# Fitting an antibody to the helices, strands and loops of a phage protein

The surface this antibody covers is a patchwork of helices, strands and loops on a phage protein. Arginines and lysines are scattered across it, among aromatic rings, leucines and a few acidic side chains.

The target sequence: MNKTDIIAQCNKHGEFYLHYEKLRQKGTTYLQGTMEFDPAQDKYLAERIKRERIRQPKEDEILVFSRTNDSFRFIPVAKVRRITSLQDELKRASPVGK

The starting antibody Fv: VH: QVQLVQSGAEVKKPGSSVKVSCKASGYTFSSYTLSWVRQAPGQGLEYLGYIIPSFGIANYNDKFKGRVTITADKSTSTAYMELSSLRSEDTAVYYCARIATNGVSTRSDVWGQGTMVTVSS VL: DVVMTQSPLSLPVTLGQPASISCRSSQSLEDDDGGNFLYWFQQRPGQSPRRLIYKVSNKDSGVPDRFSGSGSGTDFTLKISRVEAEDVGVYYCMQNFDDPPTFGQGTKLEIK

The predicted pose of the binder on its target:
Amino acid sequence: MNKTDIIAQCNKHGEFYLHYEKLRQKGTTYLQGTMEFDPAQDKYLAERIKRERIRQPKEDEILVFSRTNDSFRFIPVAKVRRITSLQDELKRASPVGK
Amino acid sequence: QVQLVQSGAEVKKPGSSVKVSCKASGYTFSSYTLSWVRQAPGQGLEYLGYIIPSFGIANYNDKFKGRVTITADKSTSTAYMELSSLRSEDTAVYYCARIATNGVSTRSDVWGQGTMVTVSS
Amino acid sequence: DVVMTQSPLSLPVTLGQPASISCRSSQSLEDDDGGNFLYWFQQRPGQSPRRLIYKVSNKDSGVPDRFSGSGSGTDFTLKISRVEAEDVGVYYCMQNFDDPPTFGQGTKLEIK
């Protein structure tokens, strides 16, 4: 996936599961997060960006807020594997038709 | 003032269930992960799971697989932890906590007062 | 699950002397931007736990300057430069990099 597609899917879901390659181990992991940081979207996260002096993401990375880690994270675009919604994950875990 | 207030102590028999409540005040309940942690007498801290109330979805420590259920009621700003099929080794103080936040307050974590659950025959 | 191993488990210290607590994780807690998701908690006798340090080395508000944290990857240390009577309690490291979050076994700090 390229950066534009990743951002579009993240914004489409609002709250999402981001599946990405681990840094020092084989395989993938995930975080639960959002990209909705504007003051109109989330005043708390917008204030946290200012207070923590979060830099702009580089061209080859995305910025997400991870609810899993309670942290802003920079994820390399090349490591992103899949973006799913909460609803997608509930369907995947359920028996057929639930 | 940010507070987490838990329900009172309980004495339970093996095989039964317990449901502990945690009422939040002084912050936007739905915006923060709420964690459940327990501590057996004389032992260390053990993580049970967490919930993100805006989603209503909980994540659990696999050690408690199938026995723990964490829920949240946004209308009352109250979280619940239910532990079923109780055993004597589940005797512990159970805490709810808003942990690992870099919030804008002077104190970034908030813990409930703890709920003692005693499982004895 | 990520296993967090603390050393020592019991730490008797003379007042005014330094104390050092080690925490080791079974896998790296480092993200791609160099952040490490390691936290230190203090639990005084009869009280709920309290966070002292987040992300290795950042002190929470109201935490005395004598507390410091260091480390990266899998090896982390909490130091108290001059132990005071109020420092008695149990200290825990915790990670929240991978689910579920996990604690170390705890280090009980006592005054000799």

All structures and binding effects here come from model predictions, so experiments might tell a different story. Each design adds script-chosen mutations to the incumbent, the best design so far. Antibody residues carry a VH or VL label, and unlabelled residues belong to the target. Numbering is sequential along each chain, without any antibody scheme.

## CDR-H3 and the light chain around Ser71

The first design combines VH G103M, VH V104D and VL K55Y. VH Gly103 has no steady target contact, VH Val104 grazes Tyr44 and Arg51, and VL Lys55 hydrogen-bonds to Ser71. It ranks far worse than the start, with no reliable binding pose. Lost glycine flexibility, a new charge or a missing hydrogen bond could each be responsible.

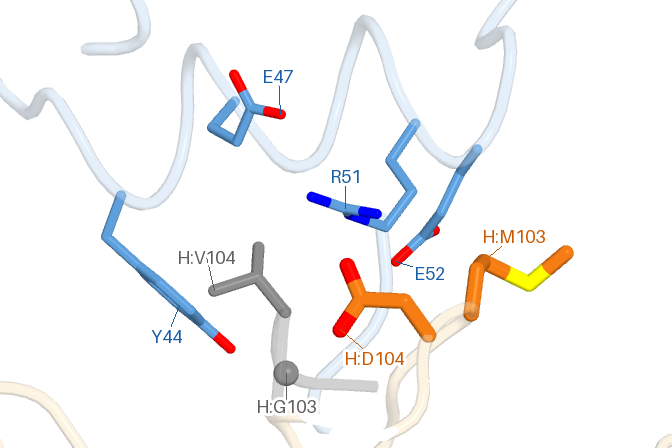
VH V104D and G103M laid onto the earlier pose, with old side chains gray, new ones orange, and target Tyr44, Glu47, Arg51 and Glu52 blue. Dashes in these pictures mark polar contacts in a single prediction; a bond that most other predictions lack is treated as absent in the text.

Next come VH V104W, VL D32E and VL F37T. While VH Val104 makes only glancing contact, VL Asp32 lies against Leu23 and Pro76 and forms a salt bridge with Lys79. VL Phe37 rests on Asn69, Ser71 and Arg73. The result is a much poorer predicted binder that cannot be placed with confidence. Threonine may be too small to cover the ring's patch.

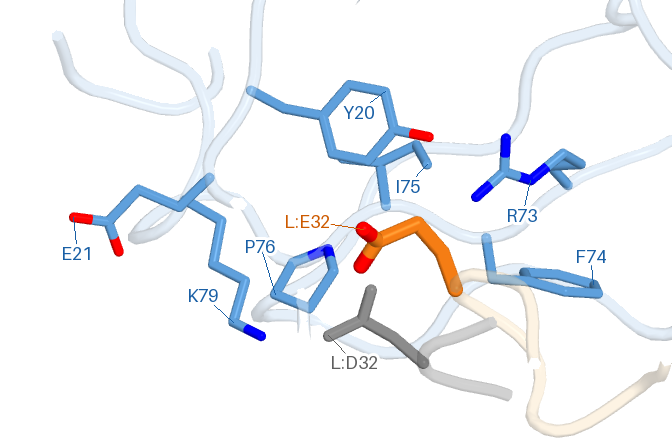
VL D32E laid onto the earlier pose, near Phe74, Pro76 and Lys79.

VH Y32I, VH V104N and VL F37I replace the tyrosine lying against Tyr44, the valine near Arg51 and the ring over Ser71. Together they are predicted to diminish binding sharply, and no dependable pose emerges. Isoleucine is hydrophobic, but its branched shape may substitute poorly for a flat aromatic face.

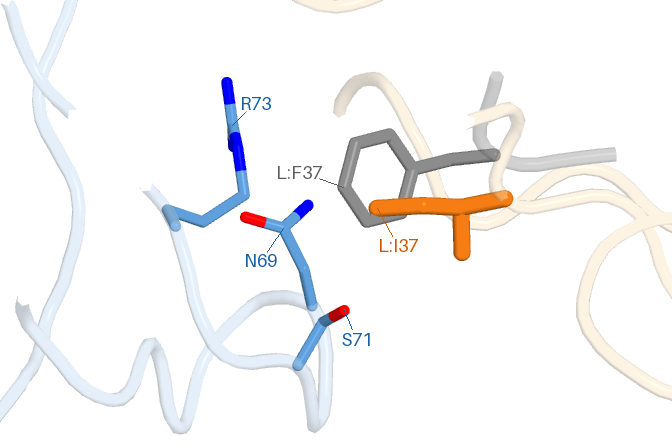
VL F37I beside Asn69, Ser71 and Arg73.

Another design carries VH N102Q, VL Q27L and VL F37Q. VH Asn102 leans on Arg48 and makes a backbone hydrogen bond to Asp70, VL Gln27 hydrogen-bonds to Gln25, and VL Phe37 covers Ser71 and its neighbours. By the score this is far inferior, and its placement is uncertain. Leucine cannot make glutamine's side-chain hydrogen bond, which may compound the loss of the ring.

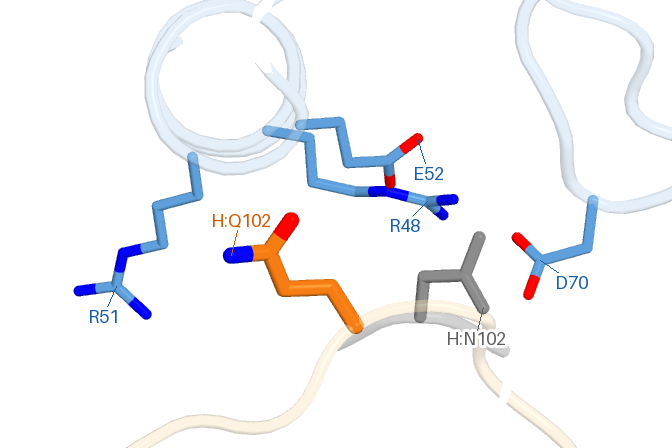
VH N102Q among Arg48, Arg51, Glu52 and Asp70.

VL F37L changes the same ring, alongside VL D99Y at an aspartate that just brushes Tyr30 and Thr68. The pair ranks far worse and yields no convincing complex. Hydrophobicity alone may be insufficient at VL 37, though the bulky new tyrosine could also be at fault.

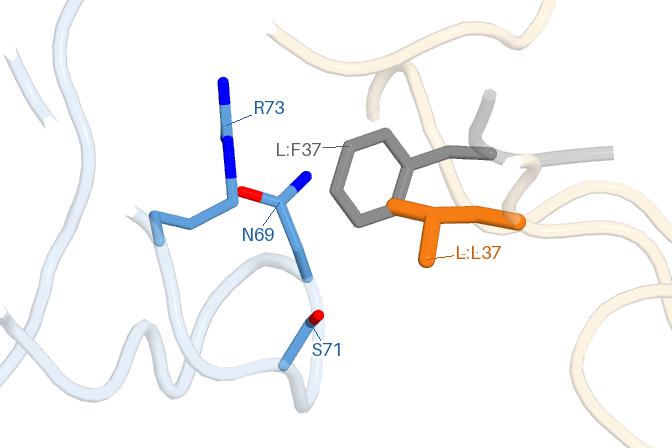
VL F37L with Asn69, Ser71 and Arg73.

VH V104S shrinks the valine near Tyr44 and Arg51, while VL F37Y adds a hydroxyl to the ring on Asn69, Ser71 and Arg73. Predicted binding falls steeply, again without a trustworthy pose. Even this modest change to the ring may fit badly, but its effect cannot be separated from losing the valine.

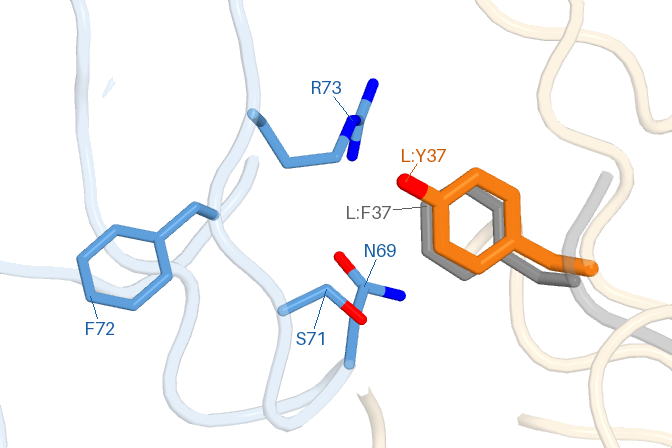
VL F37Y near Asn69, Ser71, Phe72 and Arg73.

## CDR-H2 and the acidic stretch of CDR-L1

VH I57L reshapes a side chain touching Leu86 and Leu90, and VL D32E lengthens the acid paired with Lys79. The design ranks about level with the start, which remains the incumbent. VH Leu57 now meets Tyr17, and VL Glu32 lies against Leu23, Phe74 and Pro76. Salt bridges to Lys79 and Arg73 disappear, perhaps offset by new backbone hydrogen bonds from VL Glu30 and VL Asp31 to Arg24.

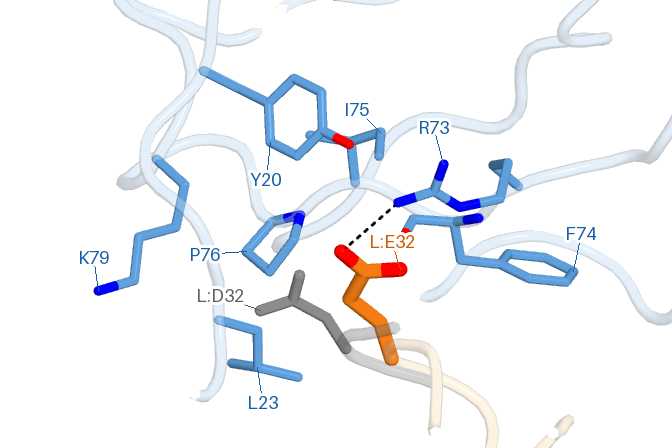
VL D32E amid Leu23, Phe74, Pro76 and Lys79.

VH F55M replaces a ring contacting Glu15, Gln32 and Leu86, and VL D32V removes the charge facing Lys79. This is a poorer predicted binder. VH Met55 keeps Glu15 and Leu86, while VL Val32 sits against Leu23, Phe74 and Pro76. The Lys79 and Arg73 salt bridges go, as do backbone hydrogen bonds from CDR-H3 to Asp70, and the contacts gained apparently fail to compensate.

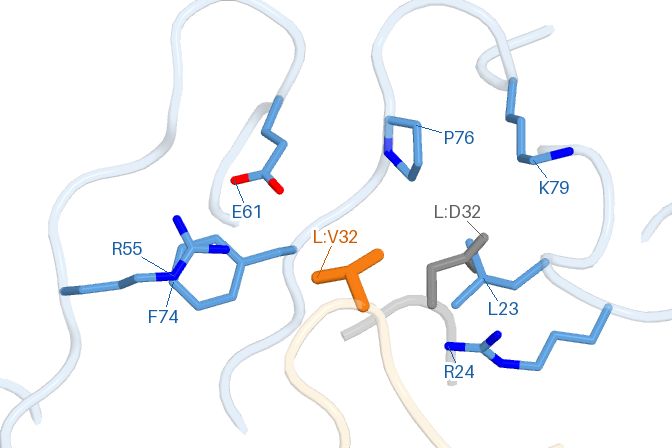
VL D32V with Leu23, Phe74, Pro76 and Lys79.

VH I52D and VH V104K put charges in place of an isoleucine nestled against Gln32 and Arg67 and the valine skimming Tyr44 and Arg51. The design ranks far worse, leaving its pose unresolved. Aspartate may sacrifice useful nonpolar packing, and lysine may be repelled by Arg51.

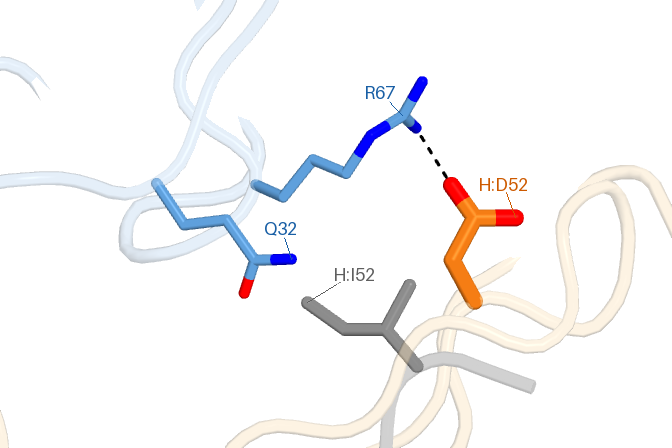
VH I52D beside Gln32 and Arg67.

The next mutations are VH S31E, VH I57N and VL D31N. Beforehand, VH Ser31 scarcely reaches Arg67, VH Ile57 touches Leu86 and Leu90, and VL Asp31 forms a salt bridge with Arg73. The combination is inferior by the score. In a shifted pose, VH Glu31 meets Tyr44, VH Asn57 hydrogen-bonds to Tyr17 and Gln32, and VL Asn31 makes a backbone hydrogen bond to Arg24. These gains seem too small to repay the lost leucine packing and salt bridges to Arg73 and Lys79.

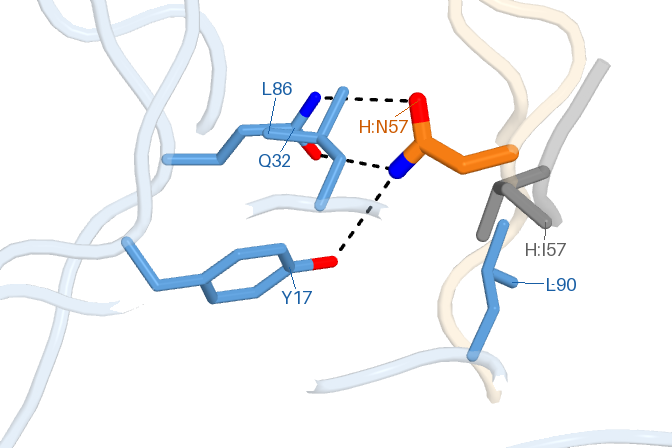
VH I57N among Tyr17, Gln32, Leu86 and Leu90.

## Around Asn69, Glu15 and Asp70

Still working from the start, VH T106G alters a residue with no steady target contact, and VL F97L one that makes a backbone hydrogen bond to Asn69. This design ranks better and becomes the incumbent. VH Gly106 also stays clear of the target, and VL Leu97 only grazes Asn69 and Arg73. VL Asp33 is no longer close to the like-charged Glu61, which may help, but contacts at the mutated sites do not explain the gain.

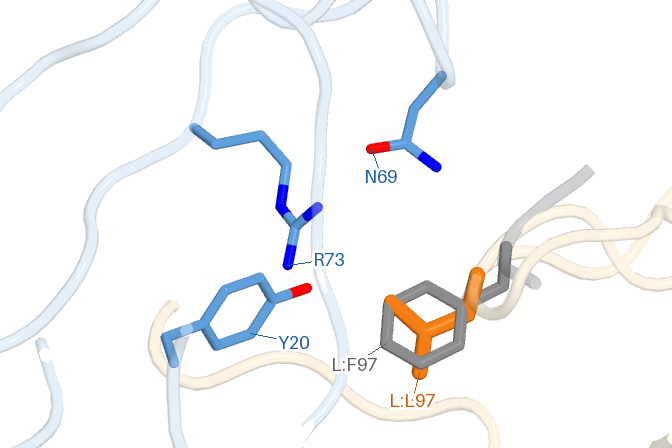
VL F97L near Tyr20, Asn69 and Arg73.

On that background, VH F55V trims a ring now touching Glu15 and Arg67, and VH R107K changes a residue without a lasting target partner. The pair is predicted to boost binding, and both mutations carry forward. VH Val55 retains Glu15, while VH Lys107 finds no partner. The ring appears dispensable, although no new contact accounts for the improvement.

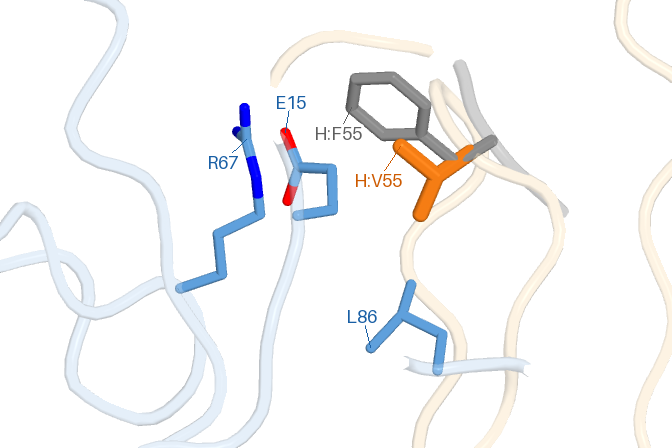
VH F55V with Glu15, Arg67 and Leu86.

VH T28N, VH T101D and VH N102G follow. In the incumbent, VH Thr28 has no steady contact, VH Thr101 brushes Asp70, and VH Asn102 lies against Asp70 with a backbone hydrogen bond. The design is superior by the score and takes over with all three mutations. VH Asp101 forms a salt bridge with Arg48 and a backbone hydrogen bond to Asp70, which VH Gly102 now hardly touches. VH Asn28 remains uninvolved. The new charge pair plausibly outweighs repulsion from nearby Glu52, and glycine may help the loop accommodate it, but neither effect is isolated.

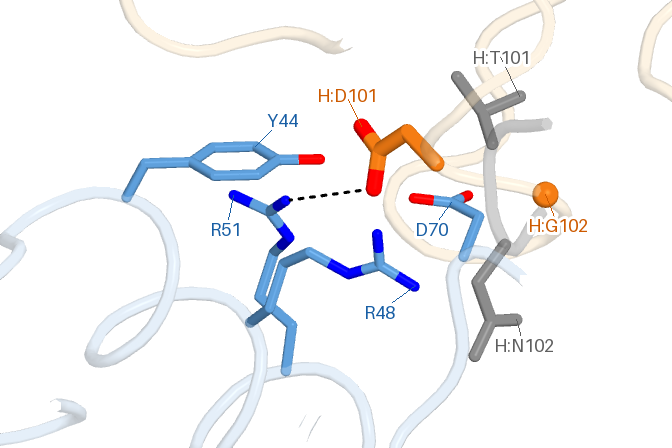
VH T101D and N102G near Tyr44, Arg48, Arg51 and Asp70, with the old binder laid onto the new pose.

## Around Tyr30, Gln32 and Arg67

VH Y32D removes the ring resting on Tyr44, and VL D99S shortens an aspartate that now touches and hydrogen-bonds to Tyr30. This ranks worse than the incumbent. VH Asp32 hydrogen-bonds to Tyr44, VL Ser99 only just reaches Tyr30, and VH Val104 loses contact with Arg48. The added polar contacts probably do not replace the snug fit against those target tyrosines.

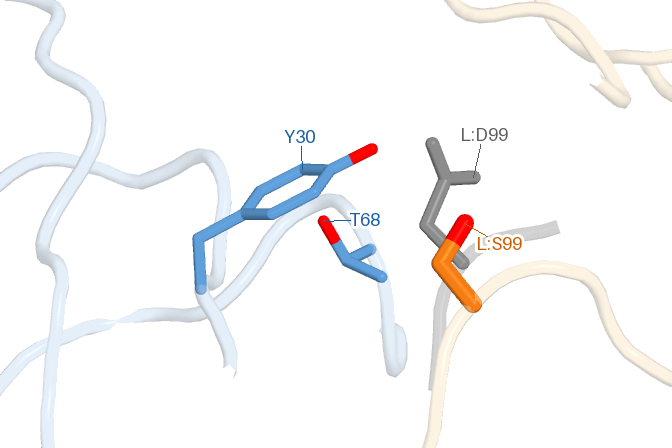
VL D99S beside Tyr30 and Thr68.

VH V55H and VH I57L change residues that both now contact Glu15, while VL Y39T replaces a tyrosine lightly touching Asn69. The outcome is a far poorer predicted binder. VH His55 stays on Glu15, VH Leu57 moves to Tyr17 and Leu86, VL Thr39 loses the target, and the hydrogen bond from VL Asp99 to Tyr30 disappears. Since VH I57L appeared in an earlier design that ranked level, suspicion leans toward its companions, although the background differs.

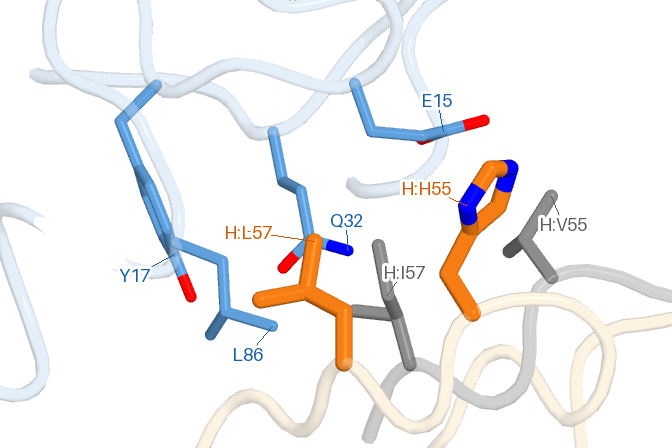
VH I57L and V55H among Glu15, Tyr17, Gln32 and Leu86.

VH I52E puts an acid where isoleucine lies against Arg67, and VH A100H enlarges a residue skimming Asp70. These mutations are predicted to diminish binding greatly. VH Glu52 does form a salt bridge with Arg67, and VH His100 presses against Asp70. However, VH Tyr50 loses its packing with Gln32 and Arg67, and VH Ser31 leaves Tyr44. The new contacts may cost more in disturbed neighbours than they contribute.

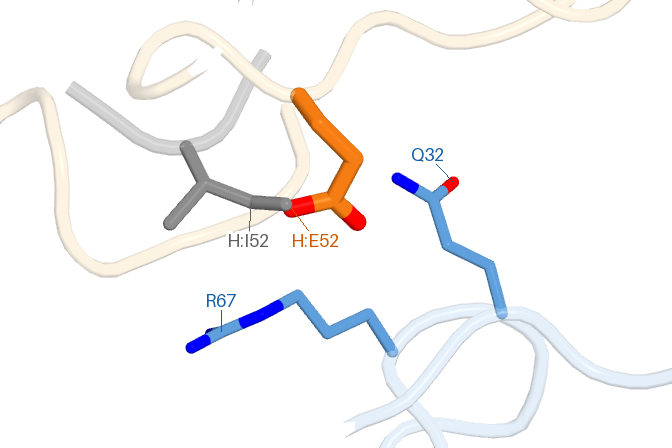
VH I52E next to Gln32 and Arg67.

Another design joins VH I52Y, VL F37Y and VL D98T. VH Ile52 contacts Arg67, VL Phe37 covers Asn69, Ser71 and Arg73, and VL Asp98 makes a salt bridge with Lys22 and a hydrogen bond to Thr29. It ranks far worse. VH Tyr52 touches Glu15 and hydrogen-bonds to Arg67, but VL Tyr37 loses Arg73 and VL Thr98 has no steady partner. The salt bridge from VL Asp33 to Arg55 also breaks, so losses across the light chain offer a likely explanation.

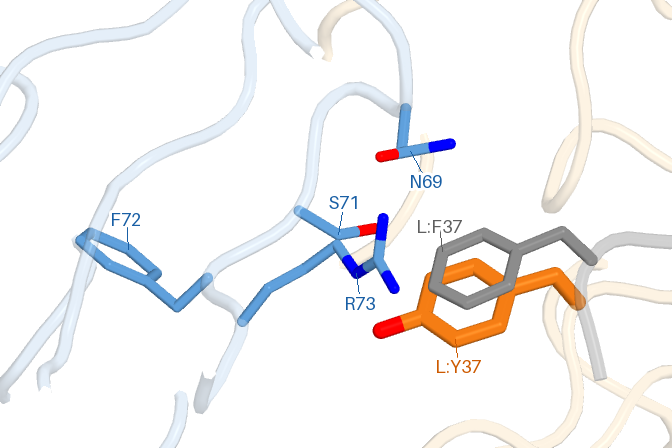
VL F37Y alongside Asn69, Ser71, Phe72 and Arg73.

## What this surface asks of a binder

The best design carries VH T28N, F55V, T101D, N102G, T106G and R107K, together with VL F97L. It ranks far better than the start, and its interface is predicted with confidence.

Its sequence: VH: QVQLVQSGAEVKKPGSSVKVSCKASGYNFSSYTLSWVRQAPGQGLEYLGYIIPSVGIANYNDKFKGRVTITADKSTSTAYMELSSLRSEDTAVYYCARIADGGVSGKSDVWGQGTMVTVSS VL: DVVMTQSPLSLPVTLGQPASISCRSSQSLEDDDGGNFLYWFQQRPGQSPRRLIYKVSNKDSGVPDRFSGSGSGTDFTLKISRVEAEDVGVYYCMQNLDDPPTFGQGTKLEIK

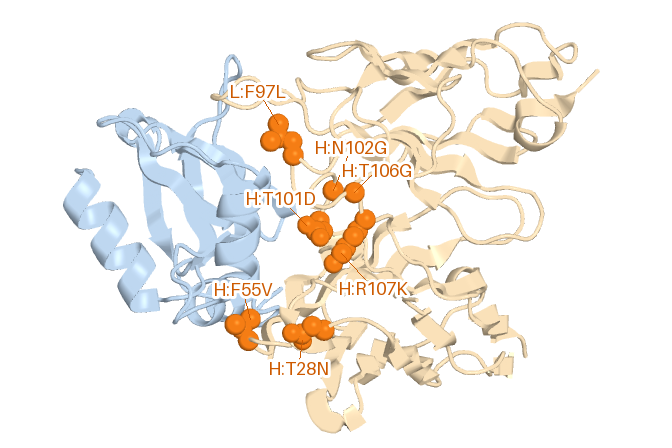
The whole final complex, with the target pale blue, the binder pale orange and side chains that differ from the start as orange spheres.

The predictions favor acidic side chains facing the target's basic residues. VL Glu30 pairs with Arg24, VL Asp31 with Arg73, VL Asp32 with Lys79, VL Asp33 with Arg55, VL Asp98 with Lys22, and VH Asp101 with Arg48. Backbone hydrogen bonds hold Asn69 and Asp70, while VL Asp99 hydrogen-bonds to Tyr30.

Among those polar contacts, they favor particular shapes: phenylalanine at VL 37 over Asn69, Ser71 and Arg73, tyrosine at VH 32 against Tyr44, isoleucine at VH 52 beside VH Tyr50 on Arg67, and valine at VH 104 along the Arg51 helix. Smaller residues are accommodated at VH 55, VH 102, VH 106 and VL 97.

They argue against stripping the light chain's acids or trading established packing for a new polar bond. Every design that replaces VL Phe37, VH Ile52 or VH Val104 ranks far worse. None of those positions is mutated alone, so the individual costs remain uncertain, but the predictions favor keeping all three.